Side-chain replacements in a minibinder against an amidophosphoribosyltransferase

The target is a putative amidophosphoribosyltransferase from Nitrospirota.

Target sequence: MRKPPFFSKTHCFGIYSSILSEAINLFKFHGIKRLSRPLGRFLLEFNISGIEAIVPVPLSPEGLRRRGFNQSLLLAKAVSDNKNIPLIMDGLLKKTETRPQVGLPAKERARNLKGAFVAAKQFTGKRIMLVDDVMTTGATANECSRQLLKAGASEVVVLTLARAAVL

Starting binder sequence: SLREELEVAEKKVFAQFDAIKEYRRKHPDEDKSSAKNVYLEKKLVRLLFDYIDTREAVKAYEAQ

Computed backbone of the complex, before any changes:
């Protein structure tokens, strides 16, 4: 990425490998929603003072039907409940299904995501925590952050469980 | 030592990952809300909290 991202910083708990990747796999692809509680505990180690609202990265309607639940929403709820920060669960919407981001060059990932998200609320002057489960290139987080800033947010900080391992 | 305790906790978590996968493989038509699936999932949650607690203890000790 040649331009600075729209998010101001990221907090990432760990590398997507070993115990974290297995737990995320069971959570995300095997439907074990109960895992949101211990996985959310990992996210609580970060200092998020000054955050005024928490927004999960959304799934498209098709993605939600296929998976049955939004992993980022459940993680965001765990943080919101513990830190007593408002959760805006419908603050962003994903309009269309996008191609899987794994294996694509960073430039192509950014192109595939442009315009895929829209802010459904105004965030005028608010410092927002954007929550996702895994970050690879940051393309999803960056596009979501762009939409939140467009809706008036003063700052977007990204919180994820895992970052993809470097090859 | 605390690092040895962390290894034990980690092994218990991996063993429980395998137990869940094996059970689901053997019972592919069973409802995920069944009592046995719920029990296995709750056990995994407990083991993960134990792992997290141990990991935090290792970090605190090594930061001294």
């Amino acid at each position: 990425m040649r331009k600075p991202p729209f998010f101001s910083k990221t907090h990432c708990f760990g590398i997507y490998s070993s115990i974290l990747s297995e737990a995320i796999n069971l959570f995300k692809f095997h439907g074990i929603k109960r895992l949101s509680r211990p996985l959310g505990r990992f996210l609580l180690e970060f200092n998020i003072s000054g955050i005024e609202a928490i927004v999960p990265v959304p799934l498209s309607p098709e993605g939600l039907r296929r998976r049955g639940f939004n992993q980022s929403l459940l993680l965001a709820k765990a943080v919101s409940d513990n830190k007593n920060i408002p959760l805006i669960m419908d603050g962003l919407l994903k309009k269309t299904e996008t191609r899987p981001q794994v294996g694509l060059p960073a430039k192509e990932r950014a192109r595939n995501l442009k315009g895929a998200f829209v802010a459904a609320k105004q965030f005028t002057g608010k410092r927002i925590m954007l929550v996702d489960d895994v970050m690879t290139t940051g393309a999803t987080a960056n596009e979501c952050s762009r939409q939140l800033l467009k809706a008036g947010a003063s700052e977007v900080v990204v919180l994820t469980l895992a970052r993809a391992a470097v090859l | 030592s605390l690092r040895e305790e962390l290894e034990v906790a980690e092994k218990k978590v991996f063993a429980q990952f395998d137990a869940i996968k094996e059970y689901r493989r053997k019972h592919p038509d069973e409802d995920k809300s069944s009592a046995k699936n719920v029990y296995l999932e709750k056990k995994l949650v407990r083991l993960l909290f134990d792992y997290i607690d141990t990991r935090e203890a290792v970090k605190a000790y090594e930061a001294q």

All structures and binding effects described here are computed predictions, and none has been measured.

The first candidate combines Lys21Met, Arg55Lys and Lys59Leu, and is predicted to bind worse than the starting design. In the binder's first helix, Met21 gives up a salt bridge to target Glu22 and lies against Leu26 and His30 instead. In the second helix, positions 55 and 59 lose their salt bridges to target Glu45, and Lys55 does not reproduce the arginine's packing on Phe13. The new nonpolar contact apparently cannot repay these losses.

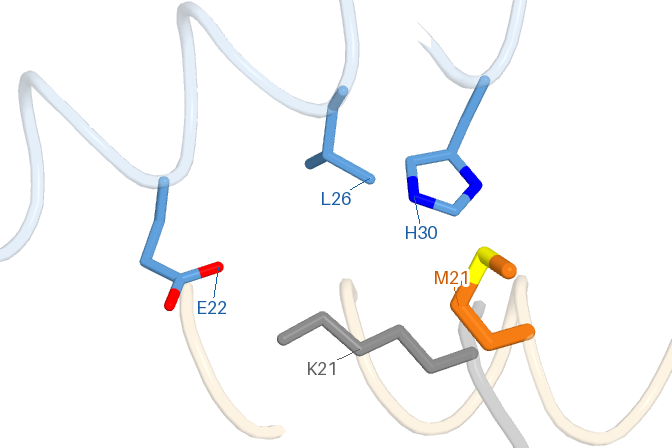
Lys21Met is shown near target Glu22, Leu26 and His30, with the old side chain gray, the new one orange and target residues blue. In every panel, a dashed line is a polar contact in that particular model; the description keeps to bonds found in a majority of the models.

With Phe17Met, Lys42Phe and Arg55Tyr, the design scores far below the start and has no reliably modelled binding position. The original Phe17 rests on target Ile19, Glu22, Ala23 and Leu26, a surface that a flexible methionine may cover less well than a flat ring. The other replacements disturb contacts with target Arg34, Phe13 and Glu45, so the cause remains open.

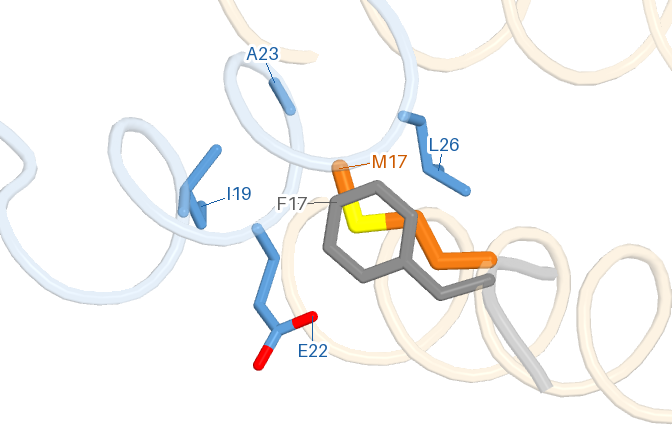
Phe17Met is shown with target Ile19, Glu22, Ala23 and Leu26.

Glu10His, Tyr51Ile and Arg55Trp give a candidate that is inferior to the start by the score. His10 settles against target Ile19, but the shorter Ile51 only grazes it. Trp55 keeps the contact with target Phe13 yet has no charge to pair with Glu45, and the salt bridge from binder Asp53 to target Arg41 also disappears. Lost charge pairs and thinner packing at position 51 could both contribute.

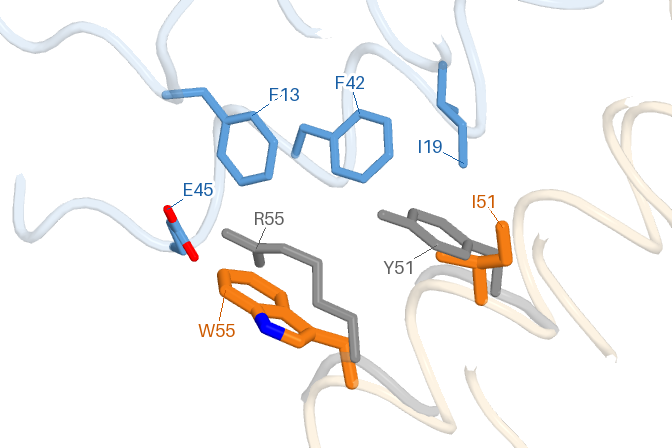
Arg55Trp and Tyr51Ile are shown with target Phe13, Ile19, Phe42 and Glu45.

The candidate with Val8Ile, Glu41Asp and Tyr51Trp is expected to be a stronger binder than the start. Tyr51 lay against target Ile19, and the larger tryptophan ring reaches Phe42 as well. That wider hydrophobic coverage is a plausible cause, though it is not tested alone. Position 8 stays clear of the target, while Asp41 remains against target Ile32 but loses the salt bridge to Arg34. This becomes the best design so far, and all three replacements carry forward.

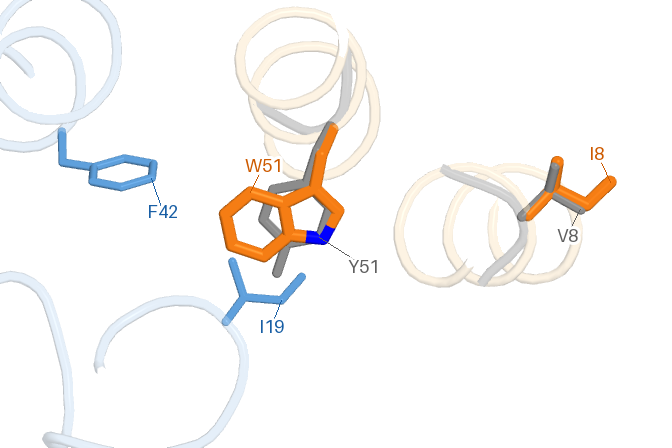
Tyr51Trp and Val8Ile are shown with target Ile19 and Phe42.

Adding Glu10Ile, Phe17Asn, Asp41Ile and Glu56Leu is predicted to destabilize the complex severely, leaving the binder's placement uncertain. A small, polar asparagine is probably a poor substitute for the ring covering target Ile19, Ala23 and Leu26. Leu56 also cannot form the glutamate's salt bridge to target Arg41, and positions 10 and 41 alter side chains that touched target Ile19 and Ile32.

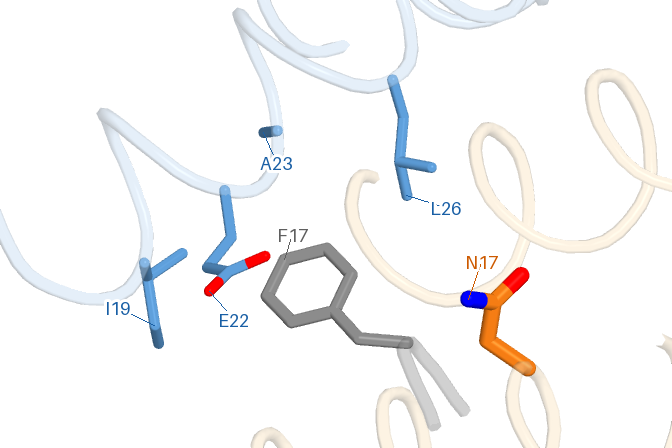
Phe17Asn is laid onto the earlier design's pose, beside target Ile19, Glu22, Ala23 and Leu26.

Arg24Phe, Lys42Glu and Leu44Ile together score below the best design so far. Glu42 replaces a like-charge approach to target Arg34 with salt bridges to Arg34 and Arg37, and Ile44 still meets Leu35. Phe24, however, merely leans on target His30, losing the arginine's hydrogen bond to that backbone and its contact with Ile32. Elsewhere, binder Ile20 gains target Leu26 and Trp51 gains Phe13, while Ile52 leaves Pro38. New salt bridges do not guarantee a net gain.

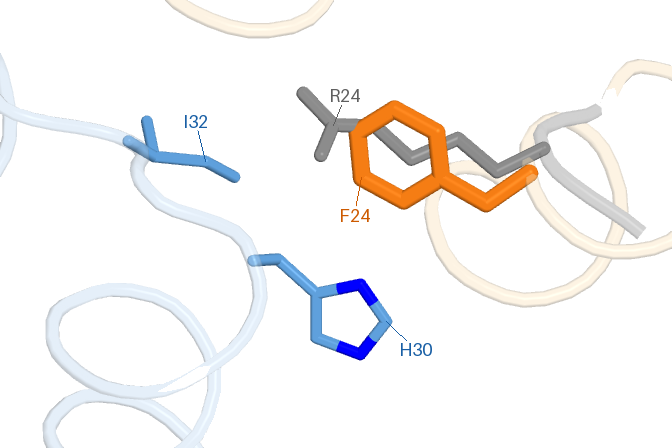
Arg24Phe is shown with target His30 and Ile32.

A candidate carrying Ile20Trp, Asp41Leu and Glu56Trp is predicted to bind far worse, and no dependable arrangement of the complex emerges. Binder positions 20 and 41 both bordered target Ile32, where bulkier side chains may not fit. Trp56 also removes a negative partner for target Arg41.

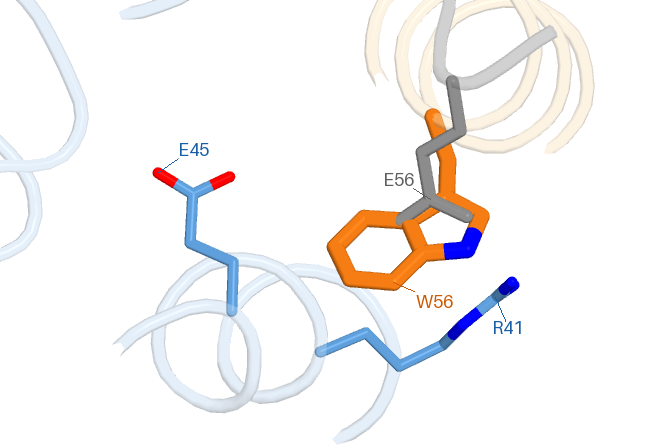
Glu56Trp is shown with target Arg41 and Glu45.

Leu48Ala, Ile52Asn and Glu56Asp make the design far inferior by the score, with no trustworthy docking. Leu48 and Ile52 both covered target Pro38, and Ile52 extended to Arg41 and Phe42. Shrinking one and making the other polar probably hollows out this hydrophobic patch. Asp56 keeps the charge that paired with target Arg41, on a shorter side chain.

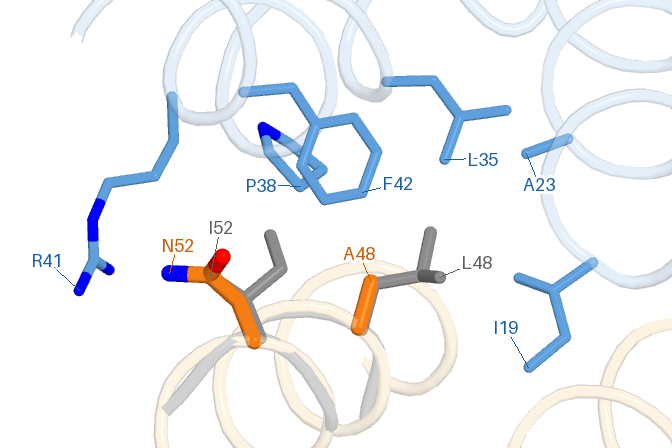
Ile52Asn and Leu48Ala are laid onto the earlier design's pose, beside target Ile19, Ala23, Leu35, Pro38, Arg41 and Phe42.

With Lys21Arg, Lys42Ile and Val45Ile, the design is expected to be a much weaker binder. Arg21 preserves the salt bridge to target Glu22, and Ile45 sits on Arg34 and Pro38 as the valine did. Ile42 removes a like charge near target Arg34 but hardly reaches that residue. These modest contact changes do not explain so large a drop.

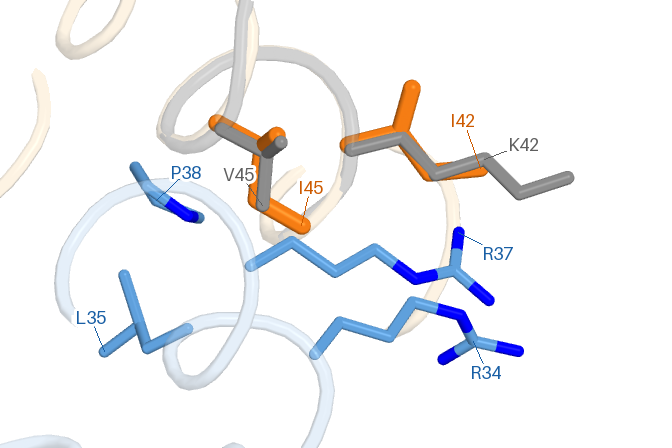
Val45Ile and Lys42Ile are shown with target Arg34, Leu35, Arg37 and Pro38.

The combination of Glu10Arg, Phe49Asn and Thr54Val is predicted to stabilize the complex. Phe49 lay across target Arg37, Pro38 and Arg41, whereas Asn49 hydrogen-bonds to Arg41, and an amide may suit this charged surface better than a ring. Position 10 trades packing on target Ile19 for a light touch on Ser18, and position 54 makes no lasting contact. The credit cannot be divided, and all three replacements join the best design so far.

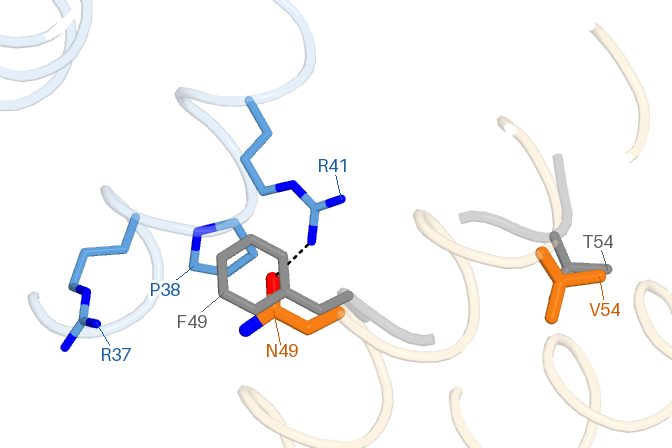
Phe49Asn and Thr54Val are shown with target Arg37, Pro38 and Arg41.

Arg24Asn, Lys42Gln and Glu56Asp yield a candidate that is predicted to bind worse. Asp56 retains the salt bridge to target Arg41, but Gln42 only brushes Arg34. The short Asn24 loses both the hydrogen bond to the backbone of target His30 and the contact with Ile32. Phenylalanine lost these too, suggesting that the position needs both reach and a hydrogen-bond donor.

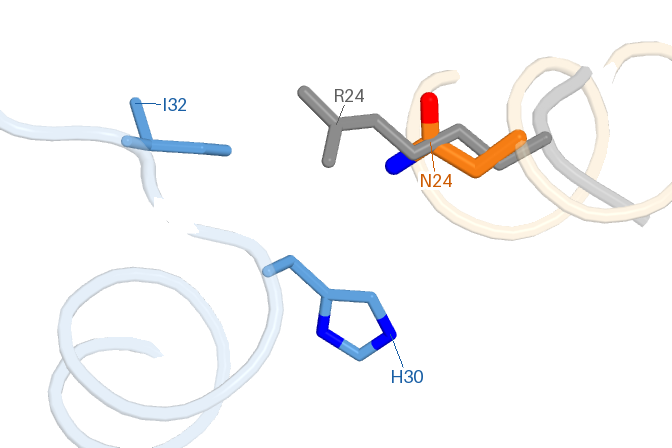
Arg24Asn is shown with target His30 and Ile32.

The candidate with Glu5Lys, Lys32Tyr, Trp51Phe and Val54Thr scores below the best design so far. In the binder's loop, Tyr32 loses the lysine's hydrogen bond to the backbone of target His30. Phe51 keeps target Ile19 but no longer meets Phe42. Either loss could matter, while positions 5 and 54 remain off the interface.

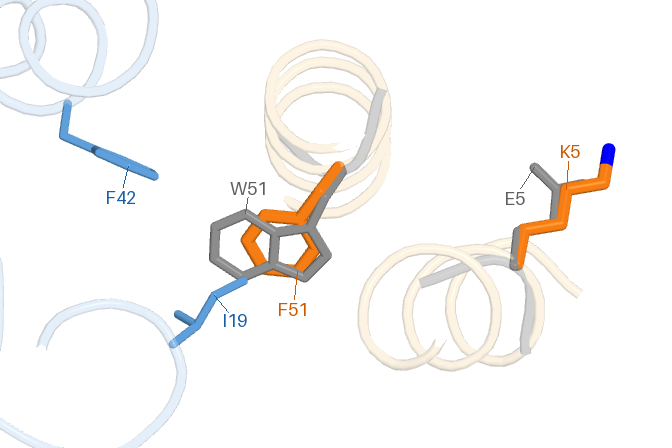
Trp51Phe and Glu5Lys are shown with target Ile19 and Phe42.

Asp41Glu, Asn49Phe, Trp51Phe and Tyr61Glu are predicted to destabilize the complex greatly. Glu41 recovers its salt bridge to target Arg34, and Phe49 swaps the hydrogen bond to Arg41 for its earlier packing. This time Phe51 reaches both target Ile19 and Phe42, and position 61 has no stable contact. Binder Ile20 and Lys42 slip off target Ile32 and Arg34, respectively. The result fits a preference for Asn49 and Trp51, though the contacts do not account for its size.

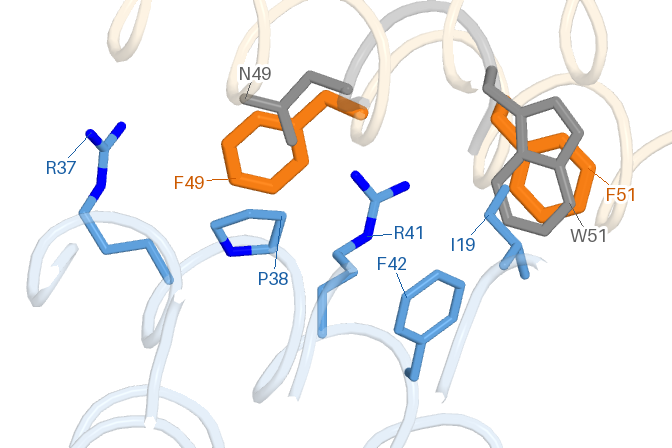
Asn49Phe and Trp51Phe are shown with target Ile19, Arg37, Pro38, Arg41 and Phe42.

With Phe17Glu, Arg24Gln, Val45Ala and Glu56Asp, the design scores far below the best design so far and cannot be placed with confidence. Glu17 would bring a negative charge to a largely nonpolar patch beside target Glu22. Gln24 and Ala45 shorten side chains that reached target His30 and Pro38, and Asp56 shortens the partner of Arg41. Several anchors probably suffer at once.

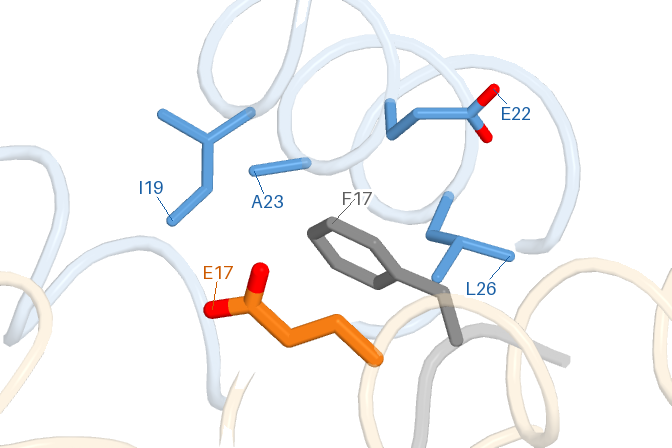
Phe17Glu is laid onto the earlier design's pose, beside target Ile19, Glu22, Ala23 and Leu26.

Ile20Val, Lys36Gln, Asp50His and Glu56Gln produce a candidate that is superior by the score. Gln56 exchanges the salt bridge to target Arg41 for a hydrogen bond, so a neutral polar partner appears sufficient. Val20 loosens its hold on target Ile32 and skims Leu26, while binder Lys21 gains contact with Leu26. Positions 36 and 50 do not engage the target. The contacts single out no cause, and all four replacements enter the best design so far.

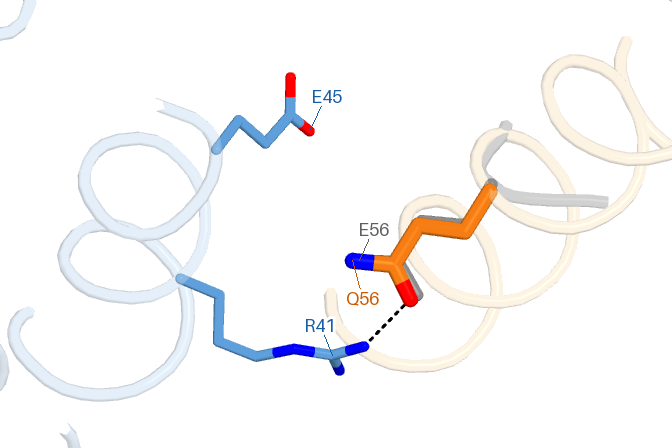
Glu56Gln is shown with target Arg41 and Glu45.

The candidate with Glu22Asp, Asp29Glu and Lys59Ile scores about level with the best design so far and is not adopted. Binder positions 22 and 29 are away from the interface, while Ile59 gives up the salt bridge to target Glu45. That bridge seems dispensable, perhaps because binder Arg55 also pairs with Glu45.

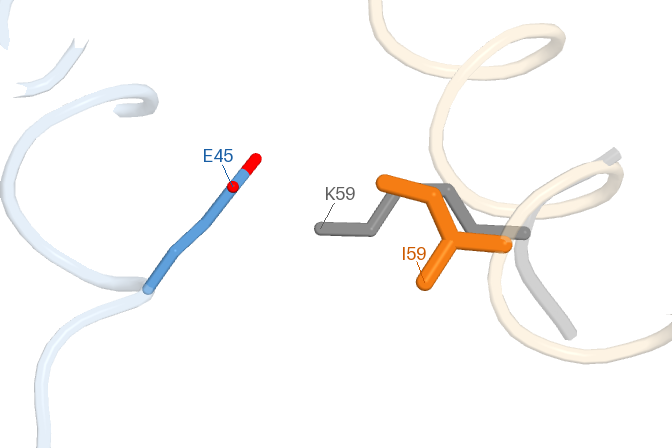
Lys59Ile is shown with target Glu45.

The best design overall carries Val8Ile, Glu10Arg, Ile20Val, Lys36Gln, Glu41Asp, Phe49Asn, Asp50His, Tyr51Trp, Thr54Val and Glu56Gln. It is predicted to bind far better than the start, with a confidently modelled interface.

Final binder sequence: SLREELEIARKKVFAQFDAVKEYRRKHPDEDKSSAQNVYLDKKLVRLLNHWIDVRQAVKAYEAQ

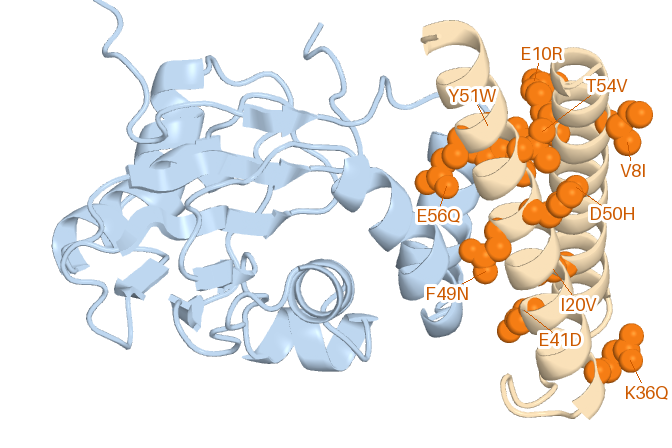
The whole final complex is shown with the target pale blue, the binder pale orange and side chains that differ from the start as orange spheres.

Since replacements always come in groups, the preference at any one position is an inference. The predictions favor a hydrophobic center, with binder Phe14 and Phe17 over target Ile19, Phe17 extending to Ala23 and Leu26, and Trp51 spanning Ile19 and Phe42. Aliphatic side chains at binder positions 44, 45, 48 and 52 complete the cover over target Leu35, Pro38 and Phe42.

Around this center, the predictions favor polar partners. Binder Arg24 and Lys32 supply long donors to the backbone of target His30, Lys21 pairs with Glu22, and Arg55 serves both Phe13 and Glu45. Target Arg41 is well met by binder Asp53 and the amides of Asn49 and Gln56.

The changes to avoid, according to these predictions, are replacing binder Phe17, Arg24 or Arg55, shrinking or making polar the side chains over target Pro38, and putting hydrophobic residues at binder positions 41 and 56. Even binder Lys42, despite its like charge beside target Arg34, is never replaced in a candidate that scores higher.